# Side-chain swaps in an antibody against the toxin RelE

The target is the addiction module toxin RelE from Bdellovibrionales: MNHVVWNQKVLKELRSFPEEVKDQLGFLIYRLQLGENVGMPQSRSMSSLGMGCHELRVKDKSGIFRVFYYLKIKDKVLIFHAFQKKTEKTSAKDLEQGKKNLKEMLNEKV

The starting antibody Fv, numbered sequentially along each chain: VH: EVQLVESGGGLVQPGGSLRLSCAASGFTFNKREVHWVRQAPGKGLEWVGWINTKDDDTDYADSVKGRFTISADTSKNTAYLQMNSLRAEDTAVYYCARVEKNRLYWGQGTLVTVSS VL: DIQMTQSPSSLSASVGDRVTITCRASQDIELNLAWYQQKPGKAPKLLIYSILSGFSGVPSRFSGSGSGTDFTLTISSLQPEDFATYYCQQMYQSPPTFGQGTKVEIK

Every structure here is computed, and every verdict on binding comes from a prediction about the interface, not from a measurement.

## Step 1: heavy arginine 103 to isoleucine

What does a hydrophobic side chain do here in CDR-H3?

Result: Predicted affinity decreases sharply. Heavy Arg103 only grazes target Phe27, yet the variant cannot be placed reliably. So faint a contact does not explain the loss, and the starting sequence remains the working design.

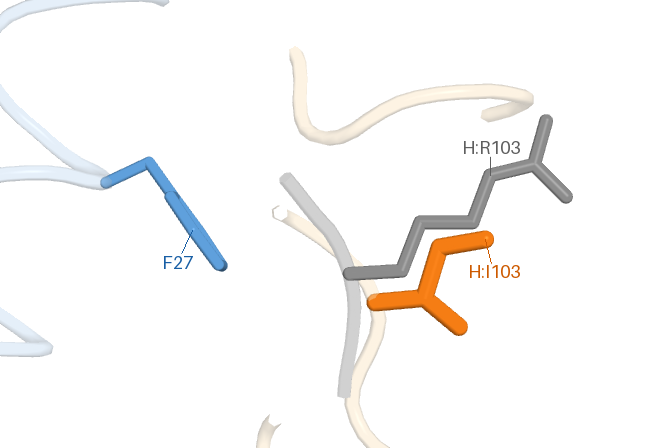
Heavy arginine 103 to isoleucine near target Phe27, with the old side chain gray, the new one orange and the target blue. Throughout, dashed lines are the polar contacts of just the one model drawn; the text counts only contacts that most of the models share.

## Step 2: light glycine 54 to serine

How does CDR-L2 respond to an added hydroxyl?

Result: Predicted affinity is essentially unchanged. Light Gly54 brushes target Asp23, and serine adds only a glancing contact with target Glu19. Glycine stays.

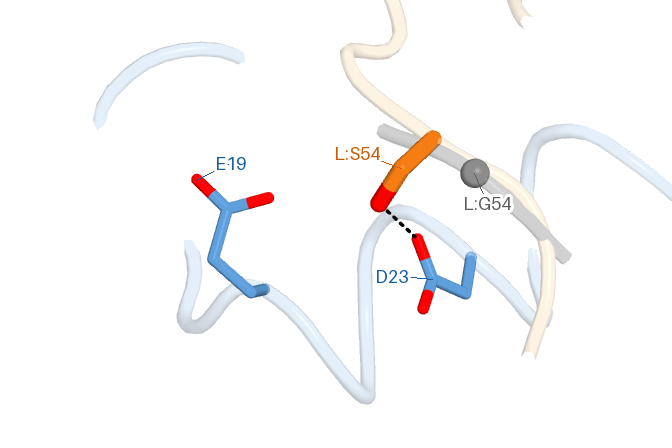
Light glycine 54 to serine beside target Glu19 and Asp23.

## Step 3: heavy leucine 104 to glycine

What follows from removing this CDR-H3 side chain?

Result: The calculation strongly disfavors it. Heavy Leu104 lies loosely against target Phe27 and Tyr30, and with glycine no dependable binding geometry emerges. Leucine, which stays, may help hold the loop in shape.

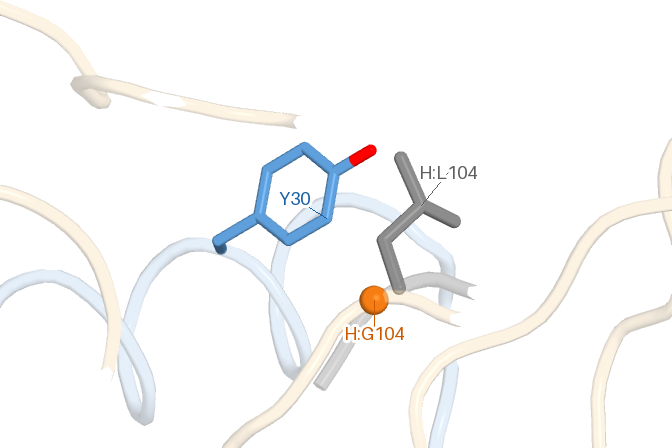
Heavy leucine 104 to glycine near target Tyr30.

## Step 4: heavy lysine 101 to leucine

What if this CDR-H3 charge gives way to a hydrocarbon?

Result: Predicted affinity decreases steeply. Heavy Lys101 just reaches target Phe27 and Arg31, while the variant's placement is uncertain. These weak contacts offer no clear cause, and lysine is retained.

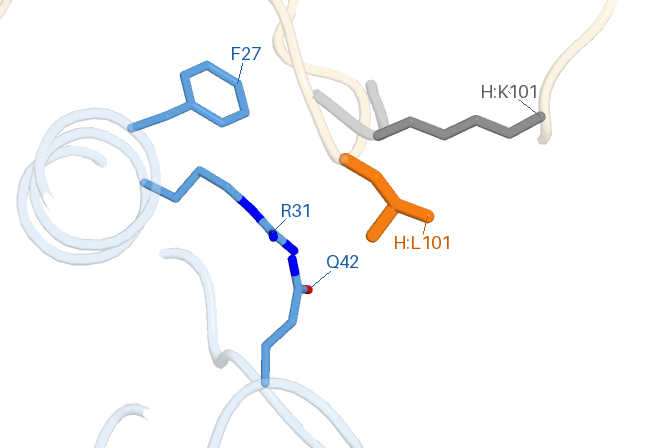
Heavy lysine 101 to leucine, overlaid on the earlier design's pose, with target Phe27, Arg31 and Gln42.

## Step 5: light methionine 91 to leucine

How does a branched side chain fare in CDR-L3?

Result: Predicted affinity increases. Both residues pack against target Tyr30 and Gln33 and make a backbone hydrogen bond to Gln33, but leucine trades target Leu34 for Met1. Its less flexible shape may fit this spot better. The swap enters the working design.

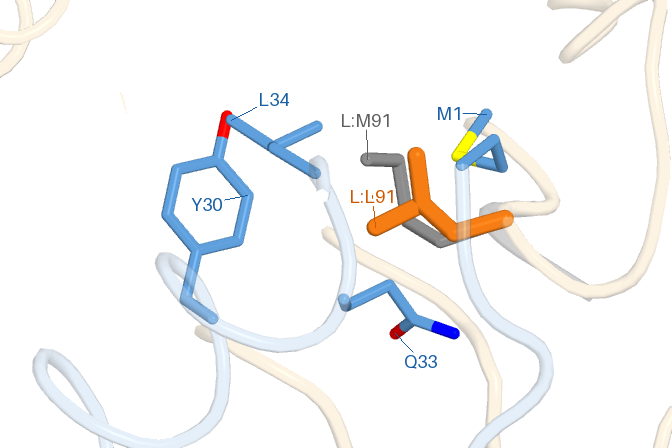
Light methionine 91 to leucine among target Met1, Tyr30, Gln33 and Leu34.

## Step 6: light tyrosine 49 to phenylalanine

What happens when this framework ring loses its hydroxyl?

Result: The swap is disfavored by the calculation. Light Tyr49 rests on target Gly26, Ile29, Tyr30 and Gln33 and hydrogen-bonds to Gln33. The variant yields no trustworthy pose, suggesting that the hydroxyl helps seat the ring. Tyrosine stays.

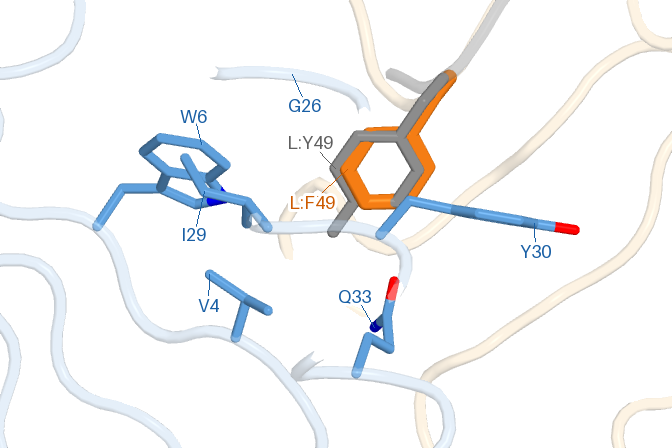
Light tyrosine 49 to phenylalanine with target Gly26, Ile29, Tyr30 and Gln33.

## Step 7: light leucine 52 to phenylalanine

What does an aromatic ring do here in CDR-L2?

Result: Predicted affinity increases greatly. In the working design, light Leu52 packs only against target Gly26, whereas phenylalanine also reaches Trp6, Lys22, Leu25 and Ile29. Glycine has no side chain, so the ring probably fills a hollow in the helix surface. Nearby, light Ile51 gains target Leu14. The swap is carried forward.

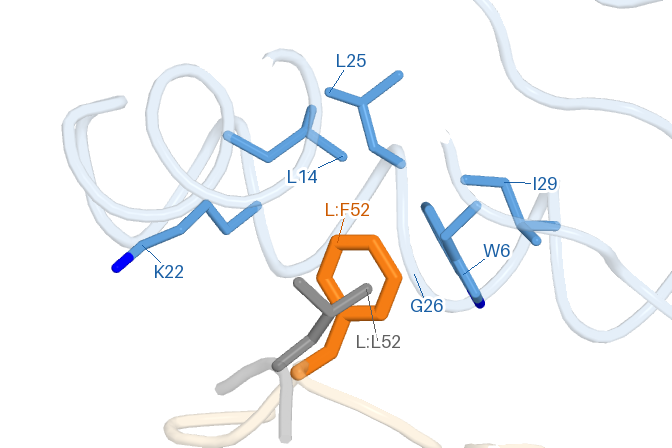
Light leucine 52 to phenylalanine among target Trp6, Lys22, Leu25, Gly26 and Ile29.

## Step 8: light proline 96 to leucine

How does CDR-L3 take the replacement of this proline?

Result: Predicted affinity decreases. Either residue packs against target Met1, and the variant even gains heavy-chain contacts with target Met1 and Tyr30. The contacts leave the loss unexplained, though proline may usefully stiffen the loop. It is kept.

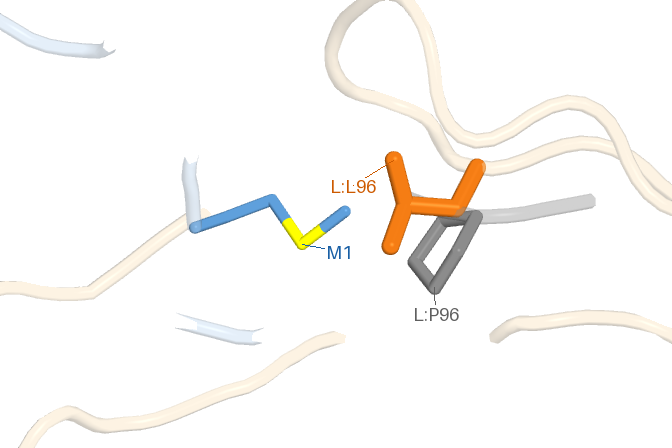
Light proline 96 to leucine beside target Met1.

## Step 9: heavy arginine 103 to lysine, heavy leucine 104 to phenylalanine, light phenylalanine 55 to isoleucine

What comes of altering CDR-H3 and CDR-L2 together?

Result: The calculation disfavors the set. Heavy Lys103 skims target Phe27 as arginine does, and heavy Phe104 packs against target Tyr30 and Leu34. Light Ile55 holds target Phe27 but loses the ring's contacts with Asp23 and Gly26. That loss may matter, but no swap is isolated, and none is kept.

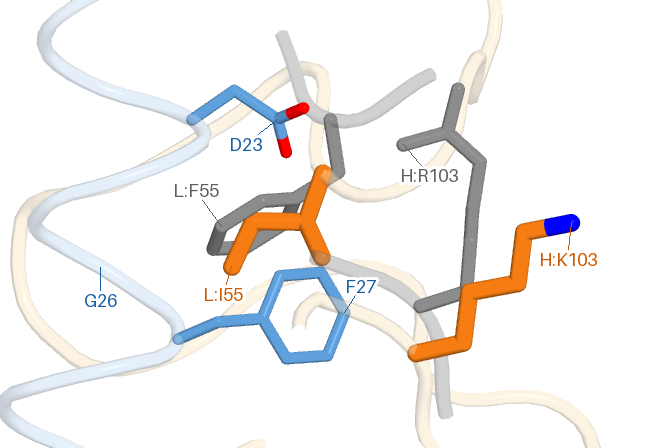
Light phenylalanine 55 to isoleucine and heavy arginine 103 to lysine, with target Asp23, Gly26 and Phe27.

## Step 10: heavy glutamate 33 to alanine, light glutamate 30 to aspartate, light serine 94 to lysine

How do these swaps in CDR-H1, CDR-L1 and CDR-L3 combine?

Result: Predicted affinity increases, and all three join the working design. Heavy Glu33 sits close to the like-charged target Glu36; alanine removes that pairing and makes a backbone hydrogen bond to Glu36. Light Asp30 gives up a hydrogen bond to target His3, while light Lys94 packs against target Met1, which serine only brushes. Relief of repulsion is plausible, but the credit belongs to the group.

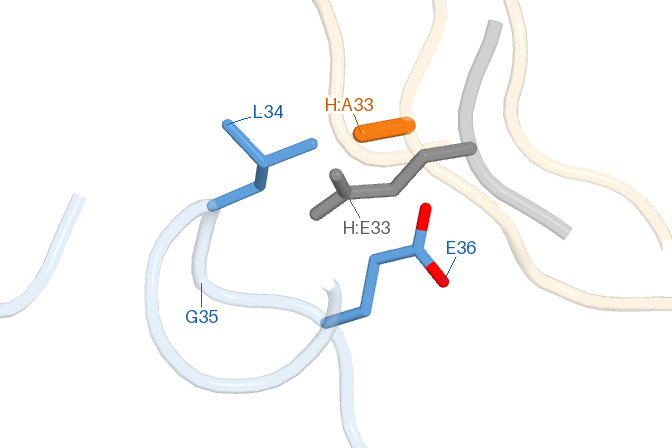
Heavy glutamate 33 to alanine beside target Leu34, Gly35 and Glu36.

## Step 11: heavy glutamate 100 to aspartate, heavy lysine 101 to aspartate, heavy arginine 103 to threonine

What does a more acidic CDR-H3 do?

Result: Predicted affinity holds about level, and the swaps are set aside. Both aspartates graze target Phe27 and Arg31 without forming a salt bridge, and threonine skims Phe27. Taken with steps 1 and 4, this suggests that heavy 101 and 103 need polarity more than positive charge.

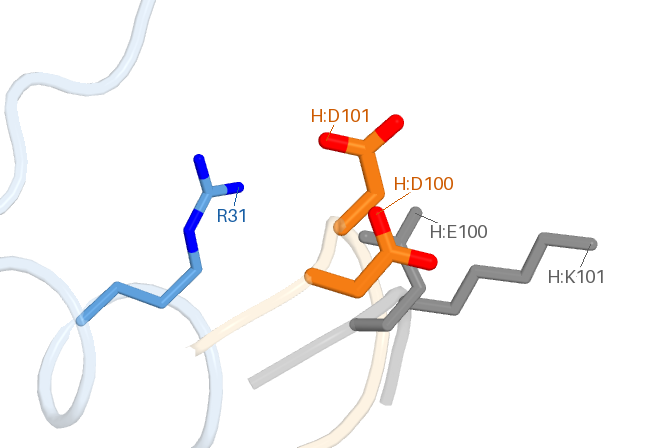
Heavy lysine 101 to aspartate and glutamate 100 to aspartate near target Arg31.

## Step 12: heavy asparagine 102 to tyrosine

How does a large ring fare in the middle of CDR-H3?

Result: The calculation shows no real preference. Asparagine brushes target Gln24 and Phe27, while tyrosine packs against Phe27 and Leu28. Light Phe55 loses target Gly26, perhaps offsetting the gain. The working design is unchanged.

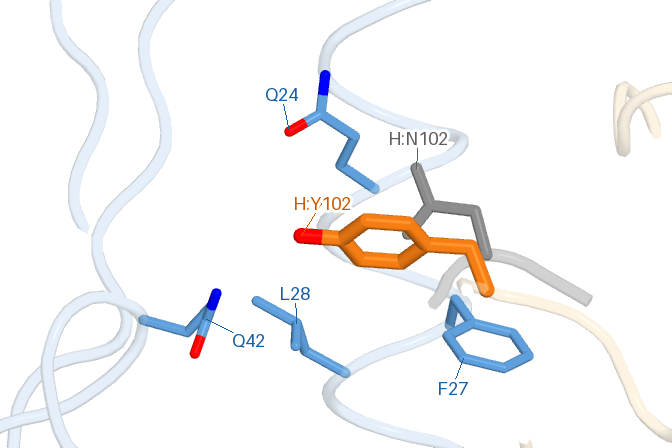
Heavy asparagine 102 to tyrosine with target Gln24, Phe27 and Leu28.

## Step 13: heavy arginine 32 to tryptophan, heavy asparagine 52 to valine, light tyrosine 49 to tryptophan

What if CDR-H1, CDR-H2 and the light framework all become more hydrophobic?

Result: Predicted affinity decreases, so the set is dropped. Heavy Trp32 loses arginine's salt bridge to target Glu36, and heavy Val52 loses asparagine's hydrogen bond to the target Gly35 backbone. Light Trp49 preserves tyrosine's packing and its bond to target Gln33. The missing polar links are likely suspects, though neither is tested alone.

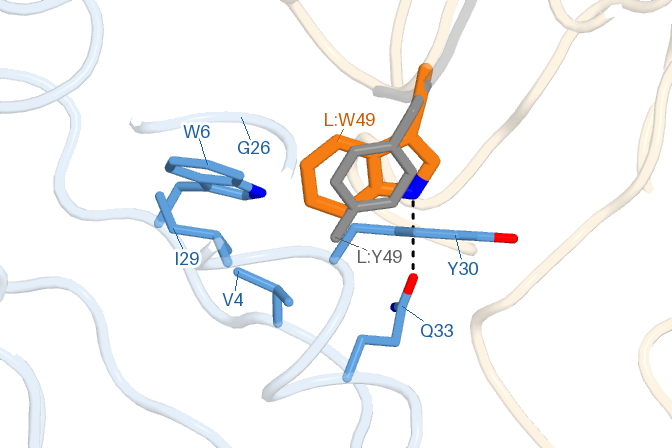
Light tyrosine 49 to tryptophan with target Gly26, Ile29, Tyr30 and Gln33.

## Step 14: heavy arginine 103 to leucine, light tyrosine 49 to aspartate, light serine 53 to lysine

What follows when charges shift in CDR-H3 and around CDR-L2?

Result: This combination is heavily disfavored by the calculation and is discarded. Light Asp49 loses tyrosine's hold on target Ile29, Tyr30 and Gln33, and light Ile51 stops packing against target Leu11, Leu14 and Arg15. Light Lys53 finds no steady partner, while heavy Leu103 still only skims target Phe27. The lost packing and another hydrophobic residue at heavy 103 could both contribute.

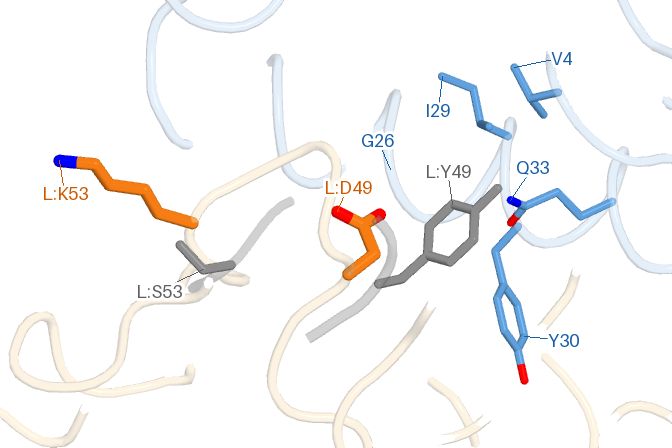
Light tyrosine 49 to aspartate and serine 53 to lysine, with target Gly26, Ile29, Tyr30 and Gln33.

## Step 15: heavy asparagine 30 to aspartate, heavy valine 99 to alanine, heavy asparagine 102 to tyrosine

How does this tyrosine fare alongside other swaps in CDR-H1 and CDR-H3?

Result: The calculation favors the trio, which enters the working design. Heavy Ala99 packs against target Phe27 and Arg31, where valine meets Tyr30 and Arg31. Heavy Tyr102 covers target Gln24, Phe27 and Leu28, and heavy 30 makes no steady contact before or after. New hydrogen bonds join heavy His35 to the target Leu34 backbone and heavy Asn52 to target Asn37, although heavy Ala33 loses its bond. Since tyrosine alone is neutral, the gain appears to need at least one companion, perhaps the smaller alanine letting the heavy chain settle differently.

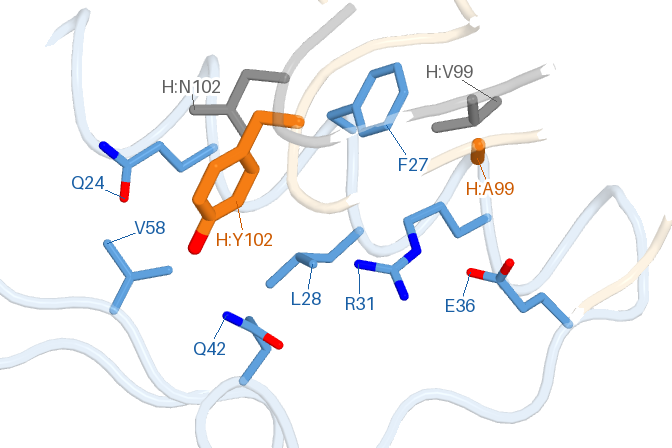
Heavy valine 99 to alanine and asparagine 102 to tyrosine, with target Gln24, Phe27, Leu28 and Arg31.

## Step 16: heavy tryptophan 50 to valine

What does shrinking this CDR-H2 side chain do?

Result: Predicted affinity barely moves. Tryptophan rests on target Gly35 and valine makes no lasting contact, so this packing seems to contribute little. Tryptophan stays.

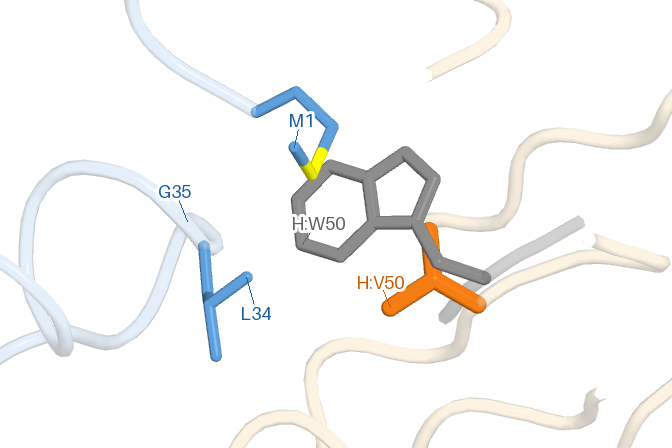
Heavy tryptophan 50 to valine near target Met1, Leu34 and Gly35.

## Step 17: heavy histidine 35 to glutamine, light tyrosine 49 to arginine, light leucine 91 to threonine

How do these polar replacements in CDR-H1, the light framework and CDR-L3 fare?

Result: Predicted affinity decreases by a wide margin, and none is adopted. Heavy Gln35 bonds to target Tyr30 but loses histidine's contacts with Met1 and Leu34. Light Arg49 and Thr91 both hydrogen-bond to target Gln33, yet arginine loses target Trp6 and Ile29, and threonine loses all of leucine's packing. Hydrogen bonds apparently cannot replace close nonpolar contact here.

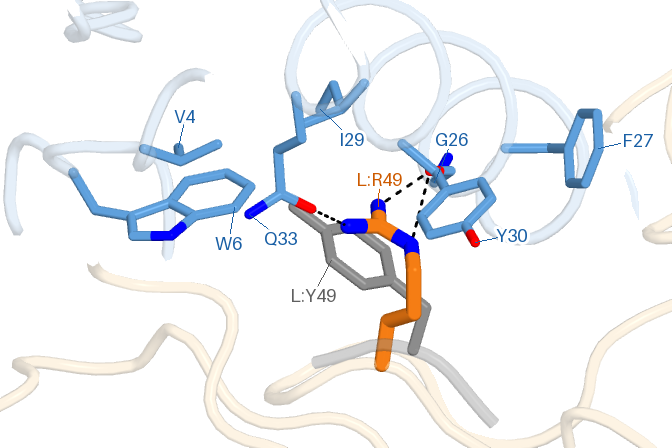
Light tyrosine 49 to arginine with target Trp6, Gly26, Ile29, Tyr30 and Gln33.

## Step 18: heavy lysine 31 to tyrosine, heavy tryptophan 50 to phenylalanine, heavy tyrosine 102 to phenylalanine

What do new rings across the heavy-chain loops do?

Result: The calculation rates the variant about equal, and the working design stands. Heavy Tyr31 loses lysine's faint contacts with target Glu36 and Asn37, and heavy Phe50 meets target Met1 instead of Gly35. Heavy Phe102 still covers target Gln24, Phe27 and Leu28, suggesting that the hydroxyl is dispensable there.

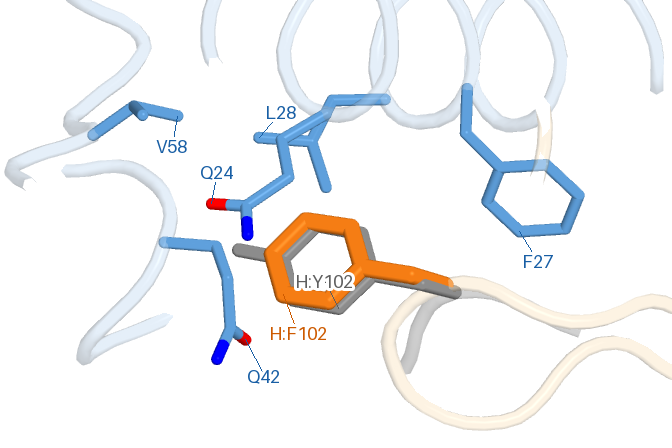
Heavy tyrosine 102 to phenylalanine with target Gln24, Phe27 and Leu28.

## The resulting design

The best design carries the swaps from steps 5, 7, 10 and 15. Its interface is confidently modelled, and its predicted affinity is far above the starting design's.

Its sequence is: VH: EVQLVESGGGLVQPGGSLRLSCAASGFTFDKRAVHWVRQAPGKGLEWVGWINTKDDDTDYADSVKGRFTISADTSKNTAYLQMNSLRAEDTAVYYCARAEKYRLYWGQGTLVTVSS VL: DIQMTQSPSSLSASVGDRVTITCRASQDIDLNLAWYQQKPGKAPKLLIYSIFSGFSGVPSRFSGSGSGTDFTLTISSLQPEDFATYYCQQLYQKPPTFGQGTKVEIK

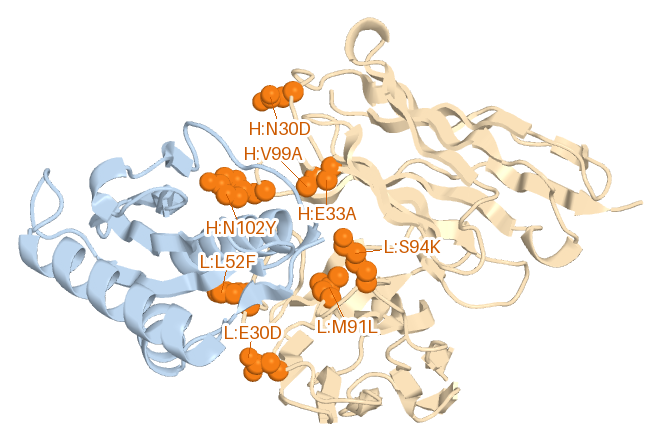
The whole final complex, with the target pale blue, the binder pale orange and side chains that differ from the start as orange spheres.

## What this target wants from a binder

The predictions favor close packing along the target helix from Lys22 to Leu34. The clearest gain comes from phenylalanine at light 52, over target Gly26 and reaching Trp6 and Ile29. Tyrosine at light 49 and leucine at light 91 combine packing on target Tyr30 with hydrogen bonds to Gln33. Around target Phe27, the favored design has phenylalanine at light 55 and leucine at heavy 104, with a small residue at heavy 99 and a ring at heavy 102, a pairing supported only as part of a group.

At the target's Gly35 to Asn37 loop, the predictions lean toward polar partners, heavy Arg32 and Asn52, and no acid at heavy 33, again on evidence from combined swaps. Light 54 and heavy 50 tolerate the changes tried.

The calculation disfavors hydrophobic replacements at heavy 101 and 103, glycine at heavy 104, leucine in place of light Pro96, and every tested variant that replaces light Tyr49.